# Mutating a nanobody against a Pseudomonas syringae lipoprotein

The target is a lipoprotein from the Pseudomonas syringae group, or possibly one domain of it, and the binder is a nanobody.

Target sequence: MEFSGWAIDTANQDAPKEIRLRLSGYKGTPTTFKDPVIVDRPDLVKVFNNEKLLKTGFALKADLSPLESGGYSVVIEIPGTTSSTLCQTKVLLVIE

Starting nanobody: EVQLVESGGGLVQAGGSLRLSCVASGITIEDETLAWYRQPPGNERDWVATILPYGTLYADSVKGRFTVSRDNAKNTLYLQMNSLEPEDTATYYCWDLDRNIWGQGTLVTVSS

Backbone model:
Amino acid sequence: MEFSGWAIDTANQDAPKEIRLRLSGYKGTPTTFKDPVIVDRPDLVKVFNNEKLLKTGFALKADLSPLESGGYSVVIEIPGTTSSTLCQTKVLLVIE
Amino acid sequence: EVQLVESGGGLVQAGGSLRLSCVASGITIEDETLAWYRQPPGNERDWVATILPYGTLYADSVKGRFTVSRDNAKNTLYLQMNSLEPEDTATYYCWDLDRNIWGQGTLVTVSS
């Protein structure tokens, strides 16, 4: 399954150094996917008047076959030096 | 129908403060990406500030003077403007990034 979106390191007003995708089910630890394809976002550079924001888009193909059936929340993780920033999305993923 | 309605503009002296409001209807603002823009008289619309679910962004010209915030209970976006300068005179708009929806604007005039 392919997930796409964008994220900004708001503390530095810069593109994040790393983007991860977390899928959180009802129980257990979240499943994390790493190393998305980075996608240029010249539209966001224009919107925020900041050339540093070009590489803020992402696309990630995730293998969901190991996941149990059920509902999952989709969270974008931006790892930081001391802690990660988590963006809870409005997407509910249902695996049948 | 999604609507954004700005209010709180007016005439203020330089060095003064003003708080703008943007009331949303048809959406819940809690996890939305919302922004403030301004259009000075005779000029293009300029980005001012953005609130994301996980943080805020500011134009260099307003950083340290303006604060964007939201009140989820009132479904309202705010722009607190401090240390106002005549160059801050503009019509201020709120904007929903994902839906590309604009409010009608509220005029702020800063006198010297």

The site on the target combines a helical stretch (Leu44, Val47, Phe48), strand residues (Trp6, Ile78, Thr85, Cys87) and loop residues (Ile8, Thr10, Gln13, Arg41, Lys90). Numbering runs sequentially along each chain and follows no antibody scheme. All the complexes are computed models, so every contact and binding outcome is a prediction and not a measurement.

Each mutant is built on, and compared with, the current lead, which at first is the starting nanobody.

## Y54G

Y54G, in CDR2, is predicted to give a far worse binder. The binder's Tyr54 hydrogen-bonds to the backbone of target Ile8 and lies against Thr10, Thr85 and Cys87. Glycine has no side chain to do either job, and the mutant cannot be placed reliably on the target. This suggests that the tyrosine is an anchor, and it stays.

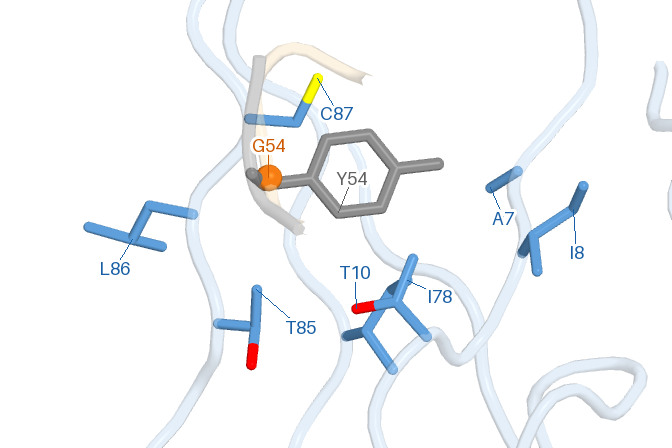
Y54G, with the old side chain in gray, the new residue in orange and target residues, including Ile8, Thr10, Thr85 and Cys87, in blue. Only one of the repeated predictions is pictured each time, with dashes for its possible hydrogen bonds; some don't hold up in repeat predictions, and the text doesn't count them.

## L57I

With L57I in place, predicted binding is about the same as for the current lead. Leucine and isoleucine are equally large and similarly hydrophobic, and at this CDR2 position both contact target Ile8, Thr10, Gln13 and Phe48. Moving the branch point seems to matter little, and the lead keeps Leu57.

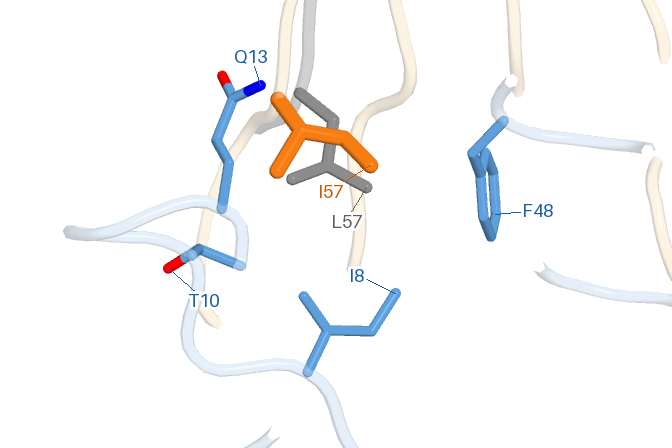
L57I beside target Ile8, Thr10, Gln13 and Phe48.

## L97F

The L97F mutant shows better predicted binding. In CDR3, Leu97 rests only on target Trp6, whereas Phe97 also reaches Leu44, Val47 and Phe48. The larger ring probably helps by covering the nonpolar surface between the tryptophan and the helix. This mutant becomes the current lead.

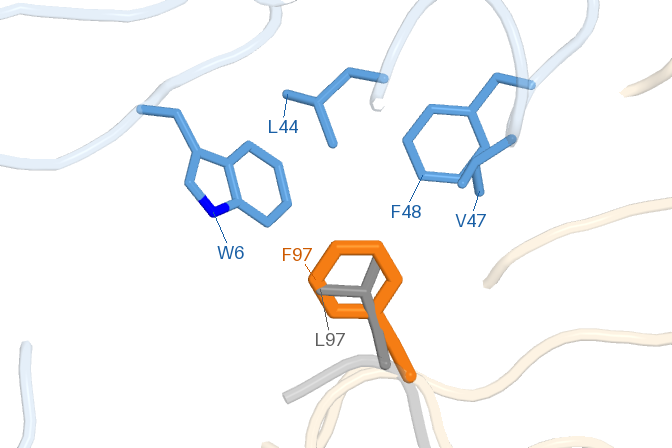
L97F with target Trp6, Leu44, Val47 and Phe48.

## E32L and T56I

When E32L and T56I are modeled together, the complex is destabilized. Glu32 in CDR1 forms a salt bridge with target Lys90, which the uncharged leucine only grazes. CDR2 residue 56 stays at the fringe of target Thr10 and Gln13 with either side chain. The lost charge pair is the likelier cause, although neither mutation is tested alone, and both are dropped.

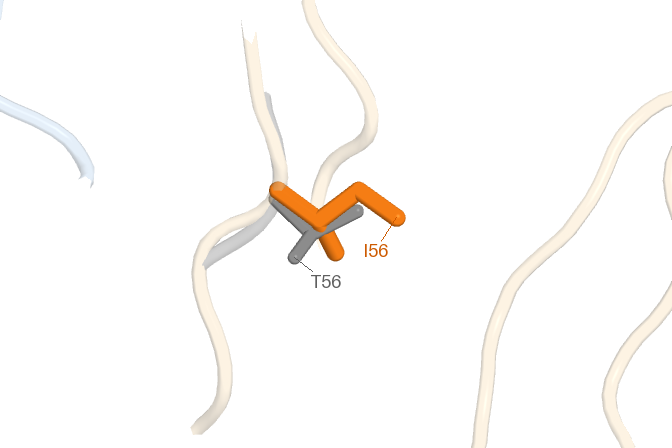
T56I, with no target residue near enough to be drawn.

## Y58D

Under Y58D, the predicted affinity falls. This CDR2 residue hydrogen-bonds to target Gln13 through its own backbone, and aspartate preserves that bond, so the contacts do not explain the loss. The lead keeps Tyr58.

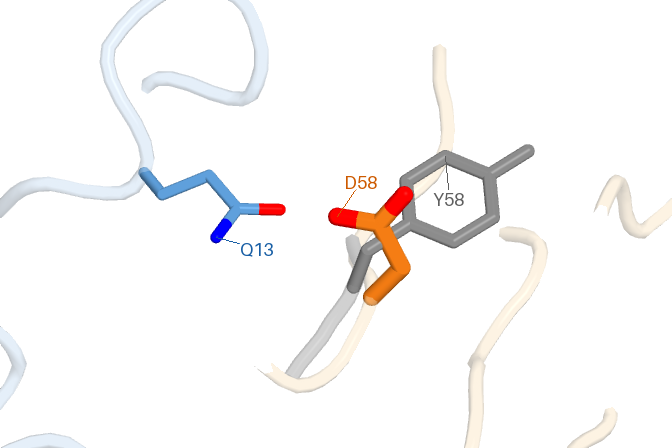
Y58D next to target Gln13.

## L57R and W95R

The mutant carrying L57R and W95R is expected to bind far worse. In the lead, Leu57 contacts target Ile8, Thr10, Gln13 and Phe48, while Trp95 in CDR3 covers target Val47. With both arginines, no dependable binding arrangement emerges. Burying charge against largely nonpolar surface is a plausible cost, but the blame cannot be divided between the positions. Neither mutation is kept.

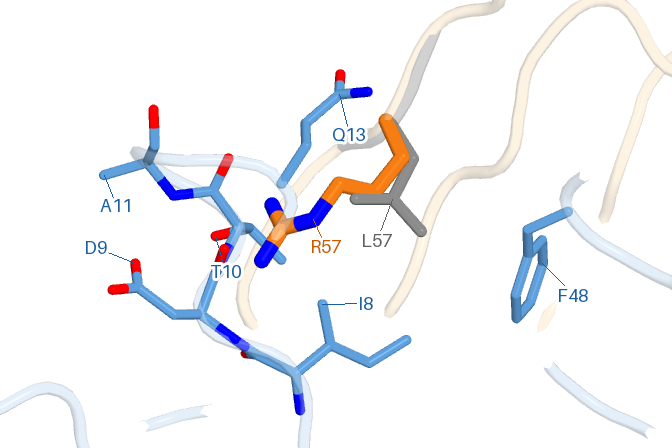
L57R, laid onto the earlier design's pose, near target Ile8, Thr10, Gln13 and Phe48.

## Y54R

Y54R is predicted to make a far worse binder. The model no longer finds a convincing fit to the target. Arginine is large and can donate hydrogen bonds, but its flexible, charged chain apparently cannot replace a flat ring that lies on target Thr10, Thr85 and Cys87 while bonding to the Ile8 backbone. Tyr54 stays.

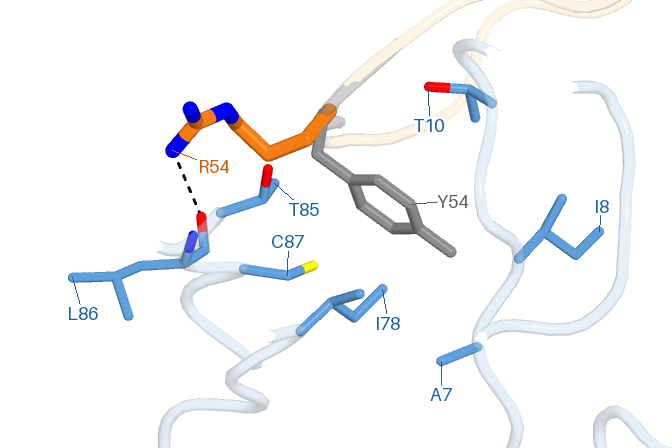
Y54R among target Ile8, Thr10, Ile78, Thr85 and Cys87.

## T50F

With T50F in place, computed binding is far weaker than for the current lead. The small Thr50 of CDR2 sits against target Phe48, as does the binder's framework Trp47. With phenylalanine, the nanobody has no trustworthy placement, perhaps because this spot lacks room for another ring. The mutation is discarded.

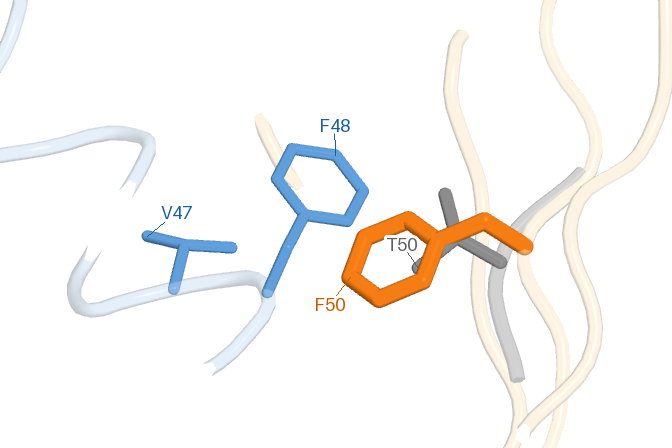
T50F facing target Val47 and Phe48.

## L57I and F97Y

The mutant combining L57I and F97Y shows better predicted binding. Ile57 keeps the same target partners as leucine. Tyr97 still lies against target Trp6 and Leu44, and it exchanges close contact with Val47 and Phe48 for hydrogen bonds to Trp6 and Arg41. Elsewhere, the binder's Leu52 gains contact with target Ile8, and its Tyr54 with target Ile78.

Because L57I alone is neutral in the starting nanobody, the new hydroxyl and its polar partners are the likelier source of the gain, though the mutations may act together. Both are carried forward in the new lead.

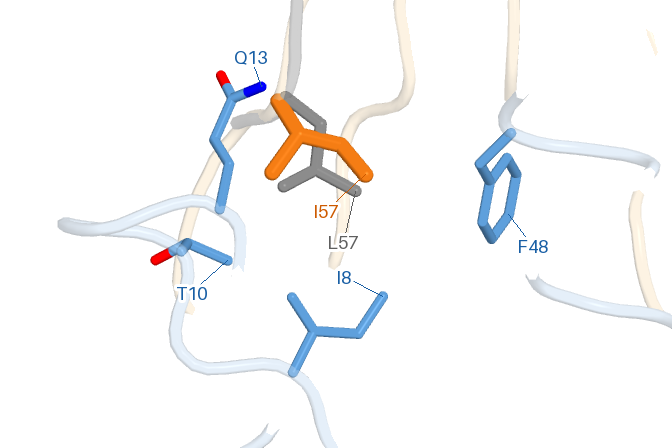
L57I surrounded by target Ile8, Thr10, Gln13 and Phe48.

## Y54T

When Y54T is modeled, the complex is greatly destabilized. Thr54 still touches target Thr85 and Cys87, and its backbone hydrogen-bonds to Thr10. It loses the bond to the target's Ile8 backbone, however, along with the packing against Thr10 and Ile78. Threonine seems too short to span this patch, and the lead is unchanged.

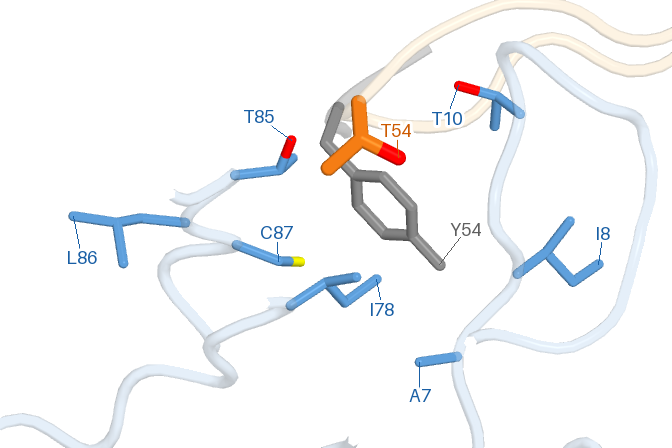
Y54T with target Ile8, Thr10, Ile78, Thr85 and Cys87.

## G55Y

Under G55Y, the predicted affinity drops steeply. Gly55 in CDR2 only brushes target Thr10, yet the mutant cannot be positioned with any certainty. Glycine permits backbone angles that other residues disfavor, so it may shape the turn that presents Tyr54. Alternatively, a ring may simply not fit here. Gly55 is retained.

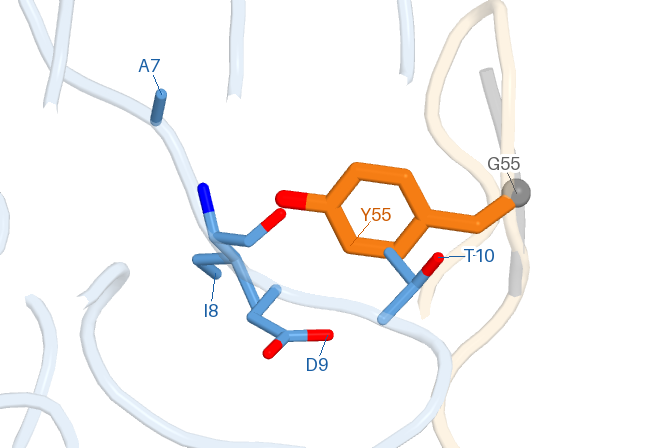
G55Y, laid onto the earlier design's pose, beside target Ala7, Ile8, Asp9 and Thr10.

## T56V

The T56V mutant is expected to bind about as well as the current lead. Valine replaces threonine's hydroxyl with a methyl group, and both residues make only glancing contact with target Thr10 and Gln13. A swap of similar shapes at the rim presumably changes little. The lead keeps Thr56.

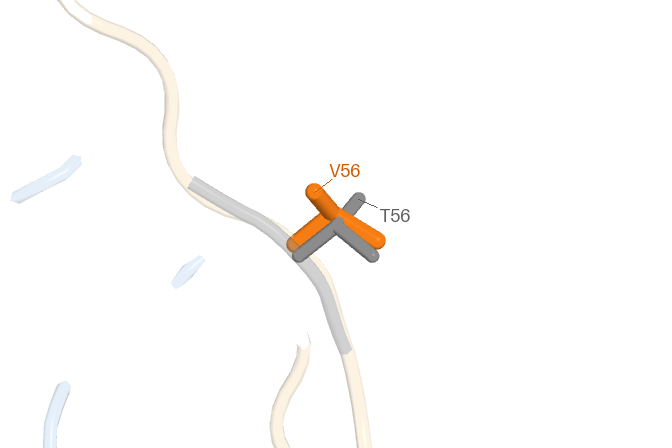
T56V, with no target residue close enough to appear.

## D31Q and Y54I

D31Q with Y54I is predicted to give a far worse binder. In CDR1, Gln31 settles against target Lys90, which Asp31 hardly reaches, and the binder's Leu52 gains contact with target Thr10. Ile54 behaves like Thr54: it keeps target Thr85 and Cys87 and makes a backbone hydrogen bond to Thr10, but gives up the Ile8 bond and the packing against Thr10 and Ile78. The single mutants at position 54 point to the missing tyrosine as the main cause. Neither mutation is adopted.

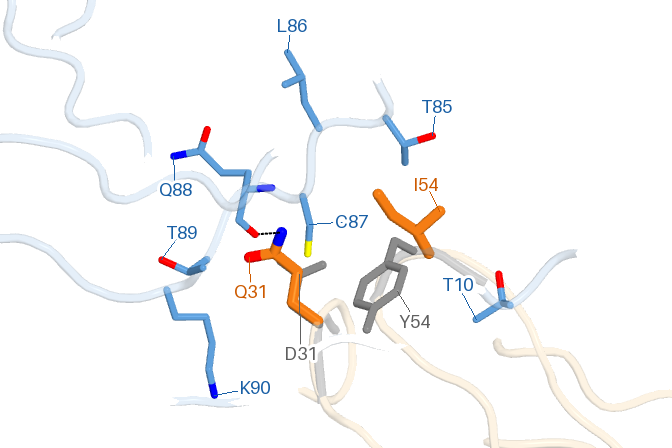
Y54I and D31Q with target residues including Thr10, Thr85, Cys87 and Lys90.

## D31Q and T50M

With D31Q and T50M in place, predicted binding is weaker than for the current lead. Gln31 only skims target Gln88 and Lys90, while Met50 keeps target Phe48 and extends to Ile8. The binder's Trp95 and Tyr97 gain contact with Phe48 as its Ile57 loses that contact, and its Asp46 forms a hydrogen bond to target Asn49.

Added contacts therefore need not mean a better design. Methionine may disturb the fit around Phe48, which would agree with T50F, but D31Q could also contribute. Both are dropped.

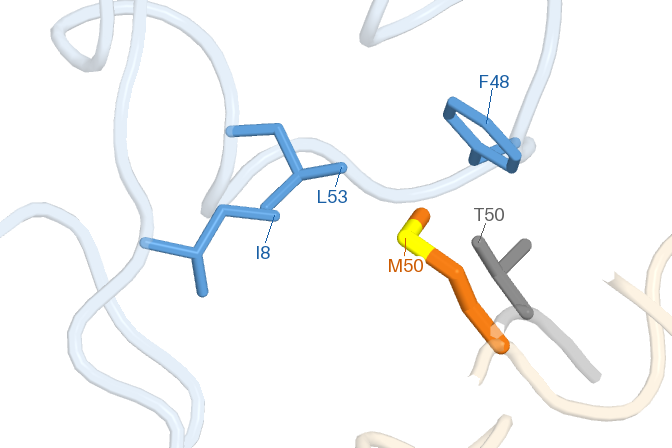
T50M near target Ile8, Phe48 and Leu53.

## I57T and Y58I

The mutant with I57T and Y58I shows much poorer predicted binding. The smaller, more polar Thr57 retains target Gln13 but loses Ile8, Thr10 and Phe48, and the binder's Tyr54 loses target Ile78. Ile58 preserves the backbone bond to target Gln13. Reduced hydrophobic packing at 57 is a reasonable explanation, although Y58D warns that replacing Tyr58 can be costly even with that bond intact. The lead stands.

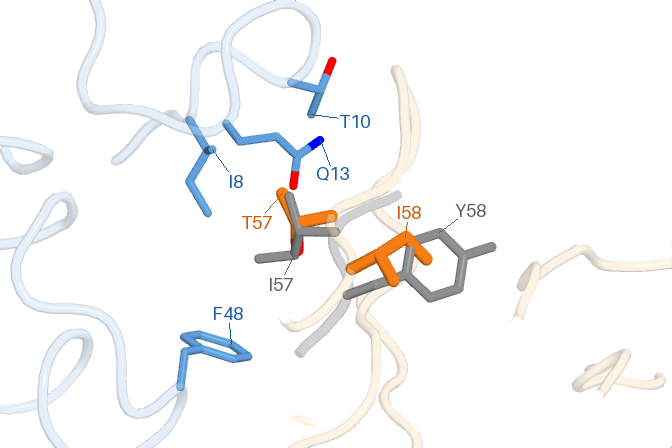
I57T and Y58I with target Ile8, Thr10, Gln13 and Phe48.

## E32D and T56N

When E32D and T56N are modeled, the complex is essentially unaffected. Asp32 is shorter than glutamate but maintains the salt bridge with target Lys90, and Asn56 remains marginal to target Thr10 and Gln13. Set beside the mutant containing E32L, this suggests that charge matters more than length at position 32. The pair is not carried forward.

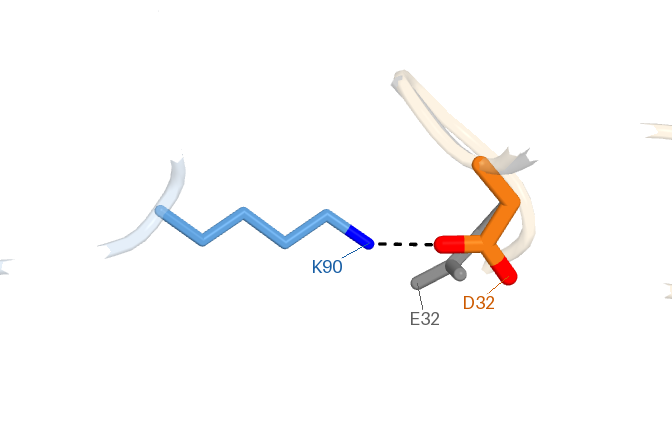
E32D opposite target Lys90.

## The design with L57I and L97Y

The best design overall carries L57I and L97Y, the latter reached by way of phenylalanine. It is predicted to bind far better than the starting nanobody, and its interface is modeled with moderate confidence.

Final sequence: EVQLVESGGGLVQAGGSLRLSCVASGITIEDETLAWYRQPPGNERDWVATILPYGTIYADSVKGRFTVSRDNAKNTLYLQMNSLEPEDTATYYCWDYDRNIWGQGTLVTVSS

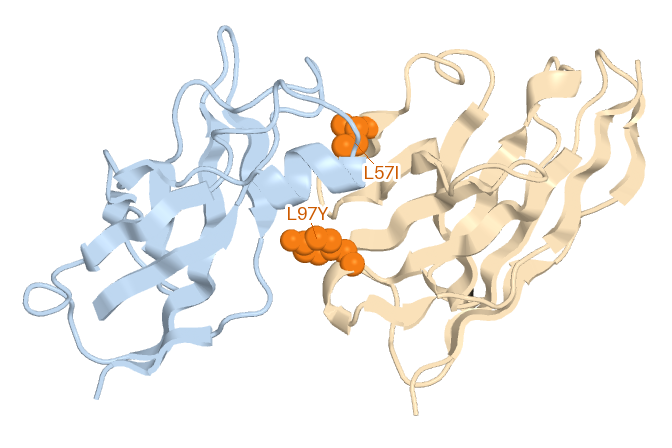
The whole final complex, with the target in pale blue, the binder in pale orange and the side chains changed by L57I and L97Y as orange spheres.

## What this target wants from a binder

The predictions favor tyrosines that both pack and hydrogen-bond: binder Tyr54 reaching the target's Ile8 backbone, and binder Tyr97 engaging target Trp6, Arg41 and Leu44. They also favor a branched hydrophobic residue at 57 against target Ile8 and Phe48, a small threonine at 50, and probably an acidic residue at 32 opposite target Lys90. The binder's Gly55 and Tyr58 are best kept, while position 56 accepts valine or asparagine. Its Tyr37, Trp47, Leu52 and Trp95 complete the modeled interface, though none is tested alone.

The models argue against replacing Tyr54 and against adding bulk at 50 or 55. Less directly, since the evidence comes from paired mutations, they also disfavor polar or charged side chains at 57 and arginine at 95.